Nanobody recognition of a CesT family chaperone

The target is a protein of the Tir chaperone (CesT) family from Comamonadaceae, possibly one domain of a longer chain. Its binding site combines nonpolar side chains from helices and strands with exposed backbone along neighbouring loops. The binder is a nanobody of 121 residues, numbered sequentially like the target. Every structure and effect on binding described here comes from computation, not experiment.

Target sequence: MRQLEQVLAEFGRDIGLQGLEPGASGDVQLRLASGALLGASMQGEEVVLHYAEPVQFDTARLVFKGMQRVAQSETAADPVQIGWRQTAQGEWLVAGTRLPLERLNAREVHRLGGHLQTWLAQLR

Starting nanobody: QVQLVESGGGLVQAGGSLRLSCAASGFTVSSNYMHWYRQAPGKEREWVAAIKGGDGSTHYADSVKGRFTISRDNAKNTVYLQMNSLKPEDTAVYYCNVDVGRGGSFPTDYWGQGTQVTVSA

Computed backbone of the complex, before any changes:
């Protein structure tokens, strides 16, 4: 928890948002100018980073393409998991990756966030 | 979750007053540049007021100087806009905004949903 707080404060300064902090449950989510969501959540001693894009249609096909790509990349260095979520704000295609909290720093948030963003962009 | 939620809008007669609130979560209001903007139907969004992180110095658009006051309550992580001597020209949706960097890998854009202010003649 305290390491996550430090990482988020540093990442926040990098993007110009002072005092960025996790919520009470150890979660954070940022809405980007594009409408996408970038977030992190604690799961035990690991952190799951996620990147979500809104989808208006074609959701089933995009999820299917994502699952095919996941199956083809099982040995990749930074494995991506994909999912679909429905919220009050609509439908989302979500890519996530996990790493030990001890490996997390602001540089990794930048790198893995970009990895997830690119990963989803390549499905379209 | 990083959020900005405006409230306090409504219908008021010319010469009246309203106080708008912008409740922020997920970041520290007192450490950031916070703004109010407004948008009337058919017009571009217009900057209204700002309060600077740190020292809390305030700035206003000429159209509202002397009538509007921006303030904050750091304990509630909330920004306010006190609007006095309201005119029909002040009718607009009012938006709260945190001024963040636009460059880098993850450009952010933090605006609230807006709150309607309608000033009747």
């Amino acid at each position: 928890m305290r390491q996550l707080e430090q990482v988020l404060a540093e990442f926040g300064r990098d993007i110009g948002l002072q005092g960025l902090e996790p919520g009470a449950s150890g979660d954070v989510q940022l809405r980007l100018a594009s409408g996408a969501l970038l977030g992190a959540s604690m799961q035990g001693e690991e952190v799951v980073l996620h990147y979500a894009e809104p989808v208006q249609f074609d959701t089933a096909r995009l999820v299917f393409k994502g699952m095919q790509r996941v199956a083809q990349s099982e040995t990749a260095a930074d494995p991506v998991q994909i999912g679909w979520r429905q919220t009050a704000q609509g439908e989302w295609l979500v890519a996530g990756t996990r790493l030990p909290l001890e490996r997390l720093n602001a540089r990794e948030v930048h790198r893995l966030g970009g990895h997830l963003q690119t990963w989803l962009a390549q499905l379209r | 979750q990083v959020q900005l939620v405006e409230s306090g809008g409504g219908l008021v007669q010319a010469g009246g007053s309203l106080r708008l609130s912008c409740a922020a979560s997920g970041f520290t209001v007192s450490s950031n540049y916070m703004h109010w903007y407004r948008q009337a139907p058919g017009k571009e969004r217009e900057w209204v007021a700002a309060i600077k992180g740190g020292d809390g110095s305030t700035h206003y658009a000429d159209s509202v100087k002397g009538r509007f006051t921006i303030s904050r309550d750091n304990a509630k992580n909330t920004v306010y806009l006190q609007m006095n001597s309201l005119k029909p020209e002040d009718t607009a949706v009012y938006y709260c905004n945190v001024d963040v960097g636009r460059g880098g890998s993850f450009p952010t854009d933090y605006w609230g949903q807006g709150t309607q202010v309608t000033v009747s003649a």

In the starting model, the binder's CDR1 lies along the target loop from Leu17 to Glu21, while CDR3 reaches the helices and the stretch from Leu30 to Ala33. Mutations are always in the binder. Each trial is compared with the baseline, the best design up to that point.

Trial 1. Ser105Pro changes a CDR3 serine that only grazes the target's His110 and Gln117. In the Ser105Pro variant, the binder's predicted hold on the target is weaker. No reliable pose emerges, and the mutation is dropped. Such light contacts hardly explain the loss, but proline removes a backbone NH and restricts rotation, which may disturb the loop.

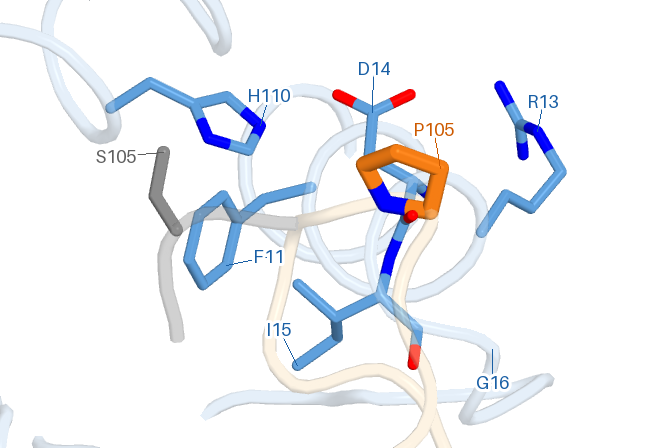
Ser105Pro on the baseline's pose near target Ile15 and His110, with the old side chain gray, the new one orange and target residues blue. Here and below, any dashes link polar atoms that lie close in one sampled model; a bond that most other predictions lack is treated as absent in the text.

Trial 2. Gly101Met adds a long side chain where CDR3 brushes the target's Ile15 and Gly16. The binder with Gly101Met is predicted to be a weaker hit than the baseline, and it cannot be placed with confidence. Glycine may permit a backbone conformation that methionine adopts less easily. The baseline stands.

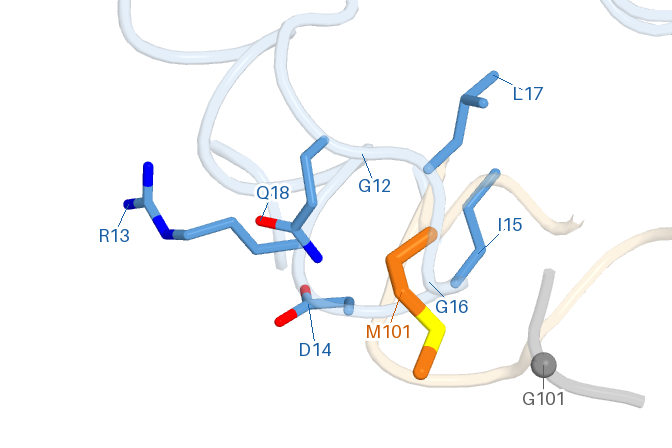
Gly101Met on the baseline's pose, beside target Ile15, Gly16 and Leu17.

Trial 3. Tyr110Trp enlarges a CDR3 ring that rests against the target's Leu30 and Arg31 and hydrogen-bonds to the Arg31 backbone. The likely effect of Tyr110Trp is that predicted binding gets weaker. The pose is uncertain and the tyrosine stays. The broader indole may fit poorly against this strand.

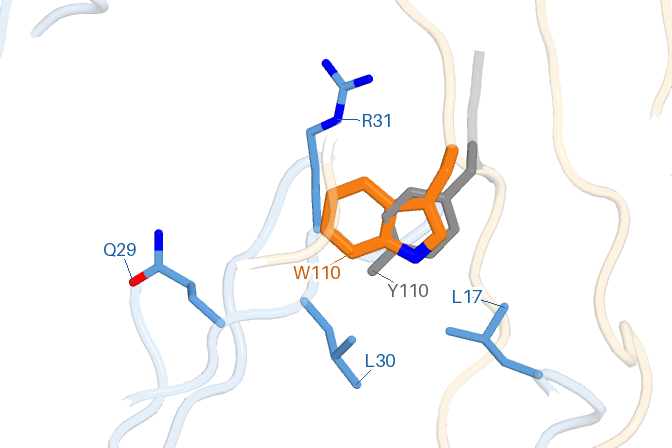
Tyr110Trp with target Leu17, Gln29, Leu30 and Arg31.

Trial 4. Asn32Ser + Tyr110Ser shortens side chains in CDR1 and CDR3. Asn32 touches the target's Gln18 and hydrogen-bonds to its backbone, while Tyr110 covers Leu30 and Arg31. In this variant, the modelled hold on the target is weaker, with no dependable pose, and neither mutation is kept. Serine may be too short for either role, although the two effects cannot be separated.

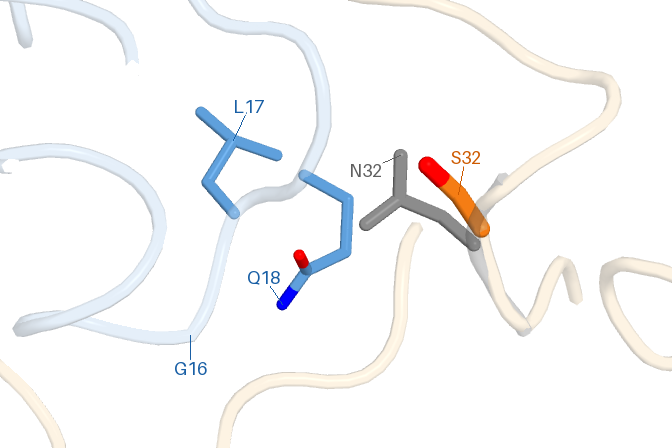
Asn32Ser on the baseline's pose, near target Gly16, Leu17 and Gln18.

Trial 5. Lys52Asn + Val100Ala pairs a CDR2 lysine that has no consistent target contact with a CDR3 valine lying against the target's Gly16 and Leu17. This binder is predicted to be a weaker hit than the baseline, and its placement is unresolved. Lost nonpolar cover over Leu17 is a plausible cause, but an indirect effect of Lys52Asn is also possible. Both are discarded.

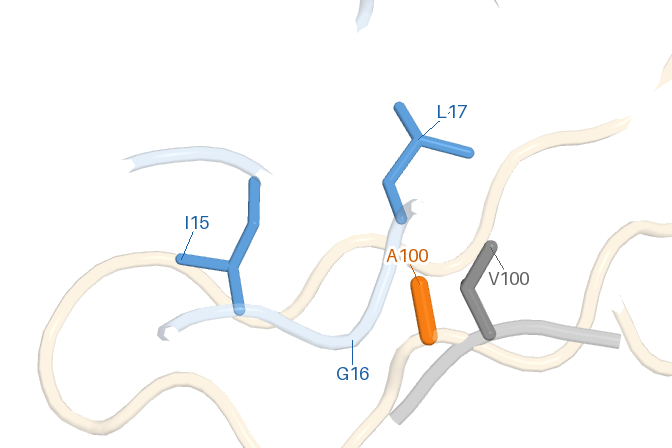
Val100Ala beside target Ile15, Gly16 and Leu17.

Trial 6. Asn32His puts an imidazole in place of the CDR1 amide that bonds to the backbone of the target's Gln18. The expected effect is that binding gets weaker. No trustworthy pose results, and asparagine remains. Histidine can form hydrogen bonds too, but its ring probably presents them at an unsuitable distance or angle.

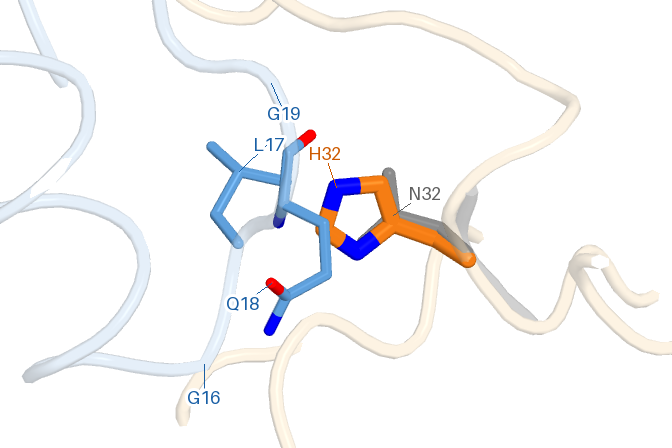
Asn32His on the baseline's pose, along the target loop from Gly16 to Gly19.

Trial 7. Pro107Gly alters a CDR3 residue whose backbone hydrogen-bonds to that of the target's Ala33. In the Pro107Gly variant, the predicted hold is weaker and the pose is in doubt, so proline stays. Glycine could in principle make the same bond, which suggests that the proline ring helps by holding the loop in shape.

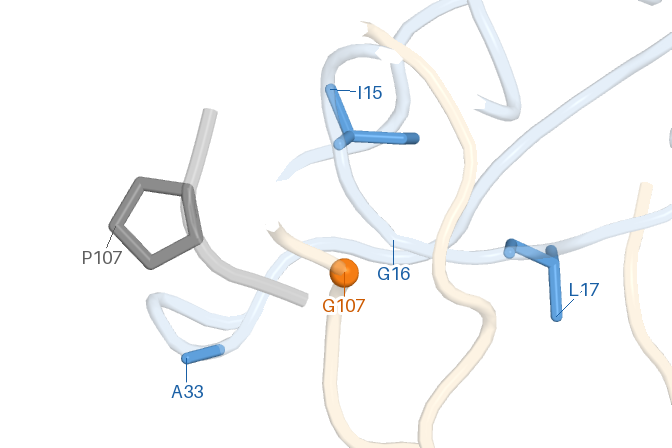
Pro107Gly on the baseline's pose, with target Ile15, Leu17 and Ala33.

Trial 8. Gly26Lys introduces a long, positively charged side chain where the CDR1 backbone pairs with the backbone of the target's Glu21. The binder with Gly26Lys is computed to be a weaker hit than the baseline and is set aside. It has no well-defined pose, so contacts offer no explanation. The nearby glutamate is apparently not enough to make lysine useful.

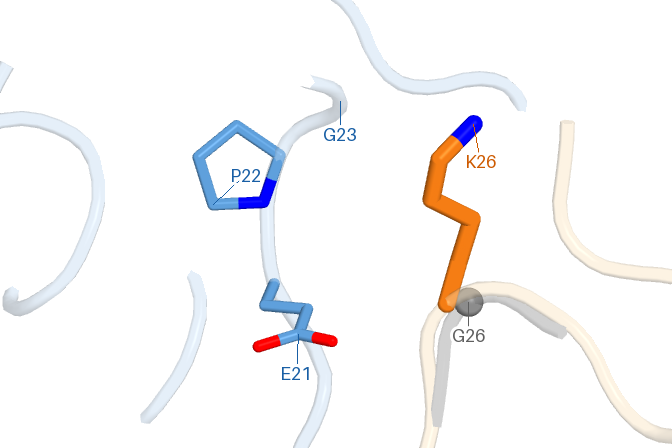
Gly26Lys next to target Glu21, Pro22 and Gly23.

Trial 9. Phe106Trp enlarges the CDR3 ring that sits among the target's Phe11, Leu32, Leu38, His110 and Gly113. Its likely effect is that predicted binding gets stronger. Tryptophan stays against Phe11, Leu32, Leu38 and Gly113, extends to Ile15, Tyr51 and Gly114, and hydrogen-bonds to the target's His110. The indole appears to fill this largely nonpolar pocket more completely while offering an NH that phenylalanine lacks. This variant becomes the baseline.

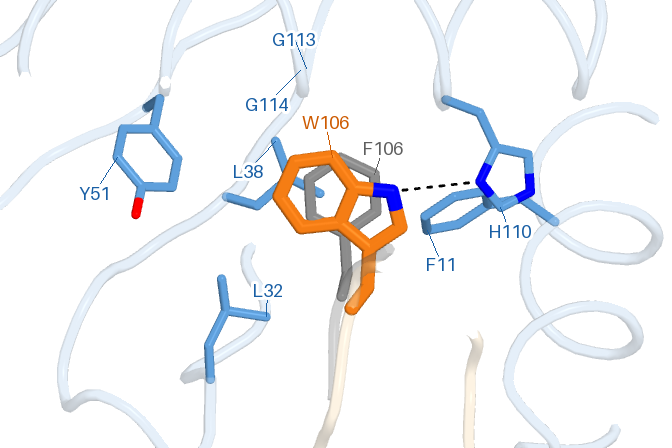
Phe106Trp among target Phe11, Leu32, Leu38, Tyr51 and His110.

Trial 10. Gly101Ala adds only a methyl group to the CDR3 glycine that skims the target's Ile15 and Gly16. In the Gly101Ala variant, the predicted hold is much weaker, and no reliable pose is found. Since both alanine and methionine fare poorly, backbone geometry seems a better explanation than side-chain length. Glycine is retained.

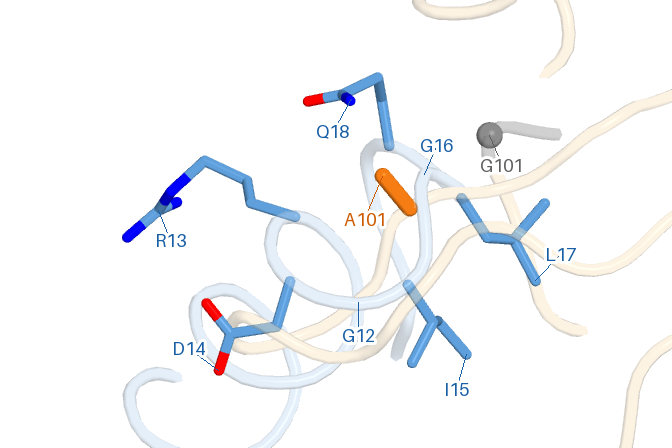
Gly101Ala on the baseline's pose, near target Asp14, Ile15 and Gly16.

Trial 11. Ser31Leu + Gly101Asn changes a CDR1 serine that touches the target's Gln18, along with the same CDR3 glycine. This binder is predicted to be roughly comparable to the baseline, which stays in place. Leu31 still meets Gln18, while Asn101 leans on the target's Ile15 and forms a backbone-to-backbone hydrogen bond with it. Asparagine adopts glycine-like backbone angles more readily than alanine or methionine, which could account for all the results at position 101. Compensation by Leu31 cannot be excluded.

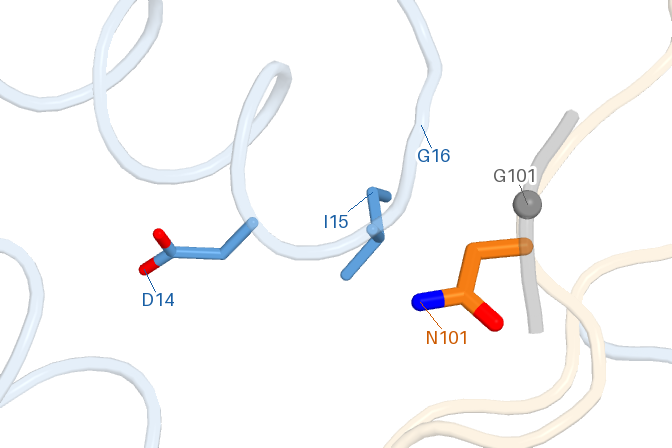
Gly101Asn beside target Asp14, Ile15 and Gly16.

Trial 12. Asn32Trp places a bulky indole at the CDR1 position that hydrogen-bonds to the backbone of the target's Gln18. The expected effect is that binding gets much weaker. The variant has no credible pose and is dropped. Together with the histidine and serine variants, this suggests that the Gln18 backbone suits the particular reach and geometry of asparagine.

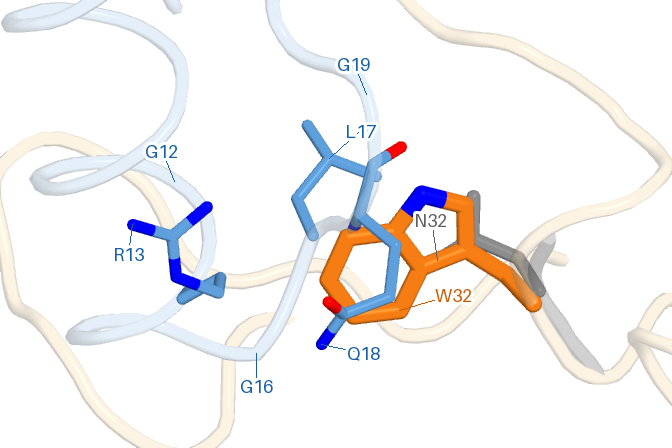
Asn32Trp on the baseline's pose, near target Gly16, Leu17, Gln18 and Gly19.

Trial 13. Gly26Gln adds a neutral amide side chain to the CDR1 residue that pairs, backbone to backbone, with the target's Glu21. In the Gly26Gln variant, the predicted hold is much stronger. The pairing survives, and the new side chain hydrogen-bonds to the backbones of the target's Glu21 and Asp27, although the binder's Val2 loses contact with Leu17. An amide can both donate and accept hydrogen bonds, so it may suit this exposed backbone better than lysine, which only donates and was tried on an earlier baseline. Gln26 joins Trp106 in the new baseline.

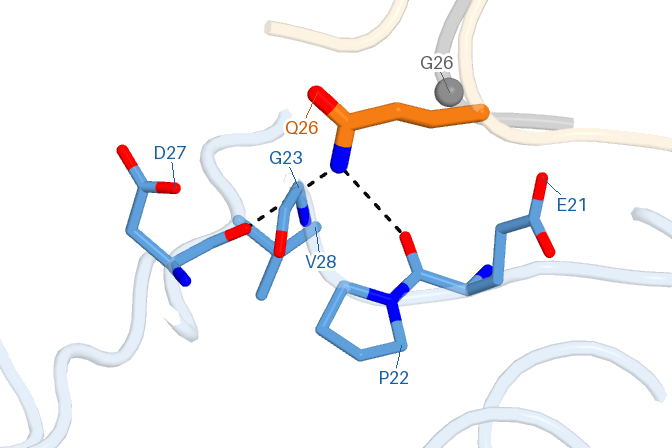
Gly26Gln with target Glu21, Pro22, Gly23 and Asp27.

Trial 14. Thr108Leu + Tyr110Phe removes hydroxyl groups from two CDR3 positions. In the current baseline, Thr108 touches the target's Leu30, and Tyr110 now lies against Leu17. This binder is predicted to be a stronger hit than the baseline, and both mutations are carried forward. Leu108 bridges Ile15 and Leu30, and Phe110 stays on Leu17. The binder's Asp109 also gains a salt bridge with the target's Arg31, and framework Trp111 gains a backbone hydrogen bond to that arginine. Better nonpolar packing may settle CDR3 along the strand, but neither mutation can be credited alone.

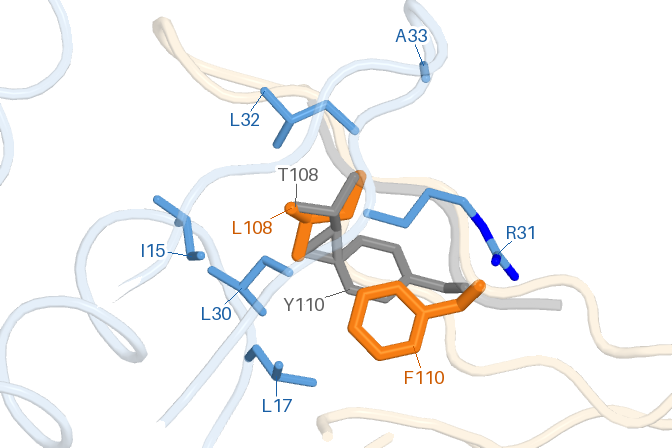
Thr108Leu + Tyr110Phe among target Ile15, Leu17, Leu30 and Arg31.

Trial 15. Phe27Trp + Phe110Val enlarges a CDR1 ring and removes a CDR3 ring, both of which contact the target's Leu17. The likely effect is that predicted binding gets much weaker, and the pair is rejected. Trp27 touches Leu17 and Leu20, but Val110 makes no lasting contact and the pose shifts. The binder's Gln26 leaves Gly23, Ser31 leaves Gln18, and Asn32 loses its bond to the Gln18 backbone. The larger ring may displace CDR1, the valine may leave a gap, or both.

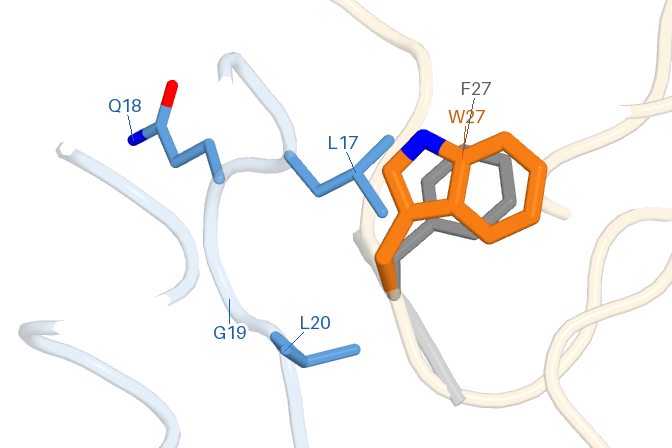
Phe27Trp beside the target loop from Leu17 to Leu20.

Trial 16. Gln26Asn + Phe27Pro changes adjacent CDR1 residues. Gln26 lies along the target's Glu21, Pro22 and Gly23 and bonds to the backbones of Glu21 and Asp27, while Phe27 covers Leu17. In this variant, the modelled hold is much weaker, and no firm pose is obtained. The shorter amide may fall short of its partners, and proline removes the aromatic ring and constrains the backbone, so either could be responsible. Neither is kept.

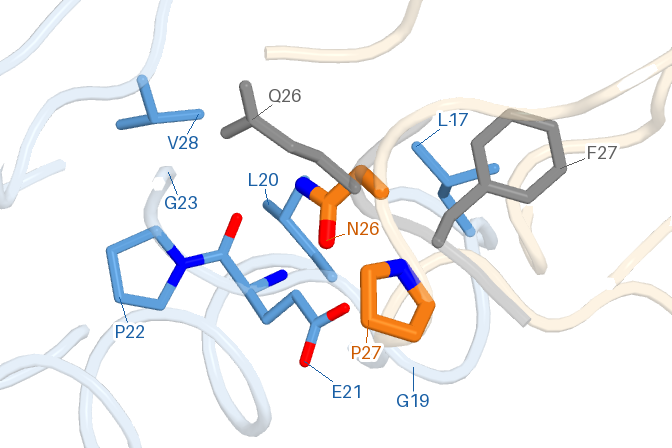
Gln26Asn + Phe27Pro on the baseline's pose, near target Leu17, Glu21, Pro22 and Gly23.

The best design is that of trial 14, carrying Gly26Gln + Phe106Trp + Thr108Leu + Tyr110Phe. It is predicted to bind much more strongly than the starting nanobody, and its interface is modelled with confidence.

Final nanobody: QVQLVESGGGLVQAGGSLRLSCAASQFTVSSNYMHWYRQAPGKEREWVAAIKGGDGSTHYADSVKGRFTISRDNAKNTVYLQMNSLKPEDTAVYYCNVDVGRGGSWPLDFWGQGTQVTVSA

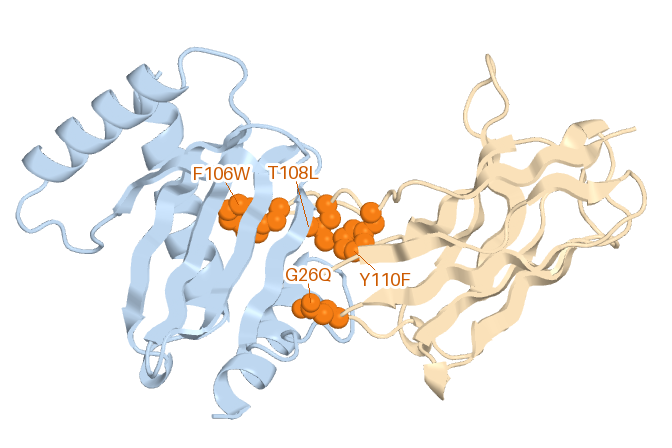
The whole final complex, with the target pale blue, the binder pale orange and side chains that differ from the start as orange spheres.

Against this target, the predictions favor a nonpolar centre bordered by hydrogen bonds to exposed backbone. Binder position 106 is best served by tryptophan, which occupies the pocket formed by the target's Phe11, Ile15, Leu32, Leu38 and Tyr51 and bonds to His110. The target's Leu17 is covered by the binder's Phe27, Val98, Val100 and Phe110. Leucine at 108, favored together with Phe110, extends this cover to Ile15 and Leu30.

At the borders, the predictions favor neutral amides of suitable length: glutamine at binder position 26 for the backbones of the target's Glu21 and Asp27, and asparagine at 32 for that of Gln18. The binder's Pro107 pairs with Ala33, and Asp109 supplies a negative charge for Arg31. Position 101 is best left as glycine, with asparagine apparently tolerated alongside Leu31.

The predictions argue against lysine at 26, rings at 32, alanine or methionine at 101, proline at 105, glycine at 107 and tryptophan at 110. Shrinking residues 26, 27, 32, 100 or 110 also looks unfavorable, though that evidence comes only from paired mutations. Added bulk is favored where the target offers a pocket, while its exposed loops appear to need a closely matched shape.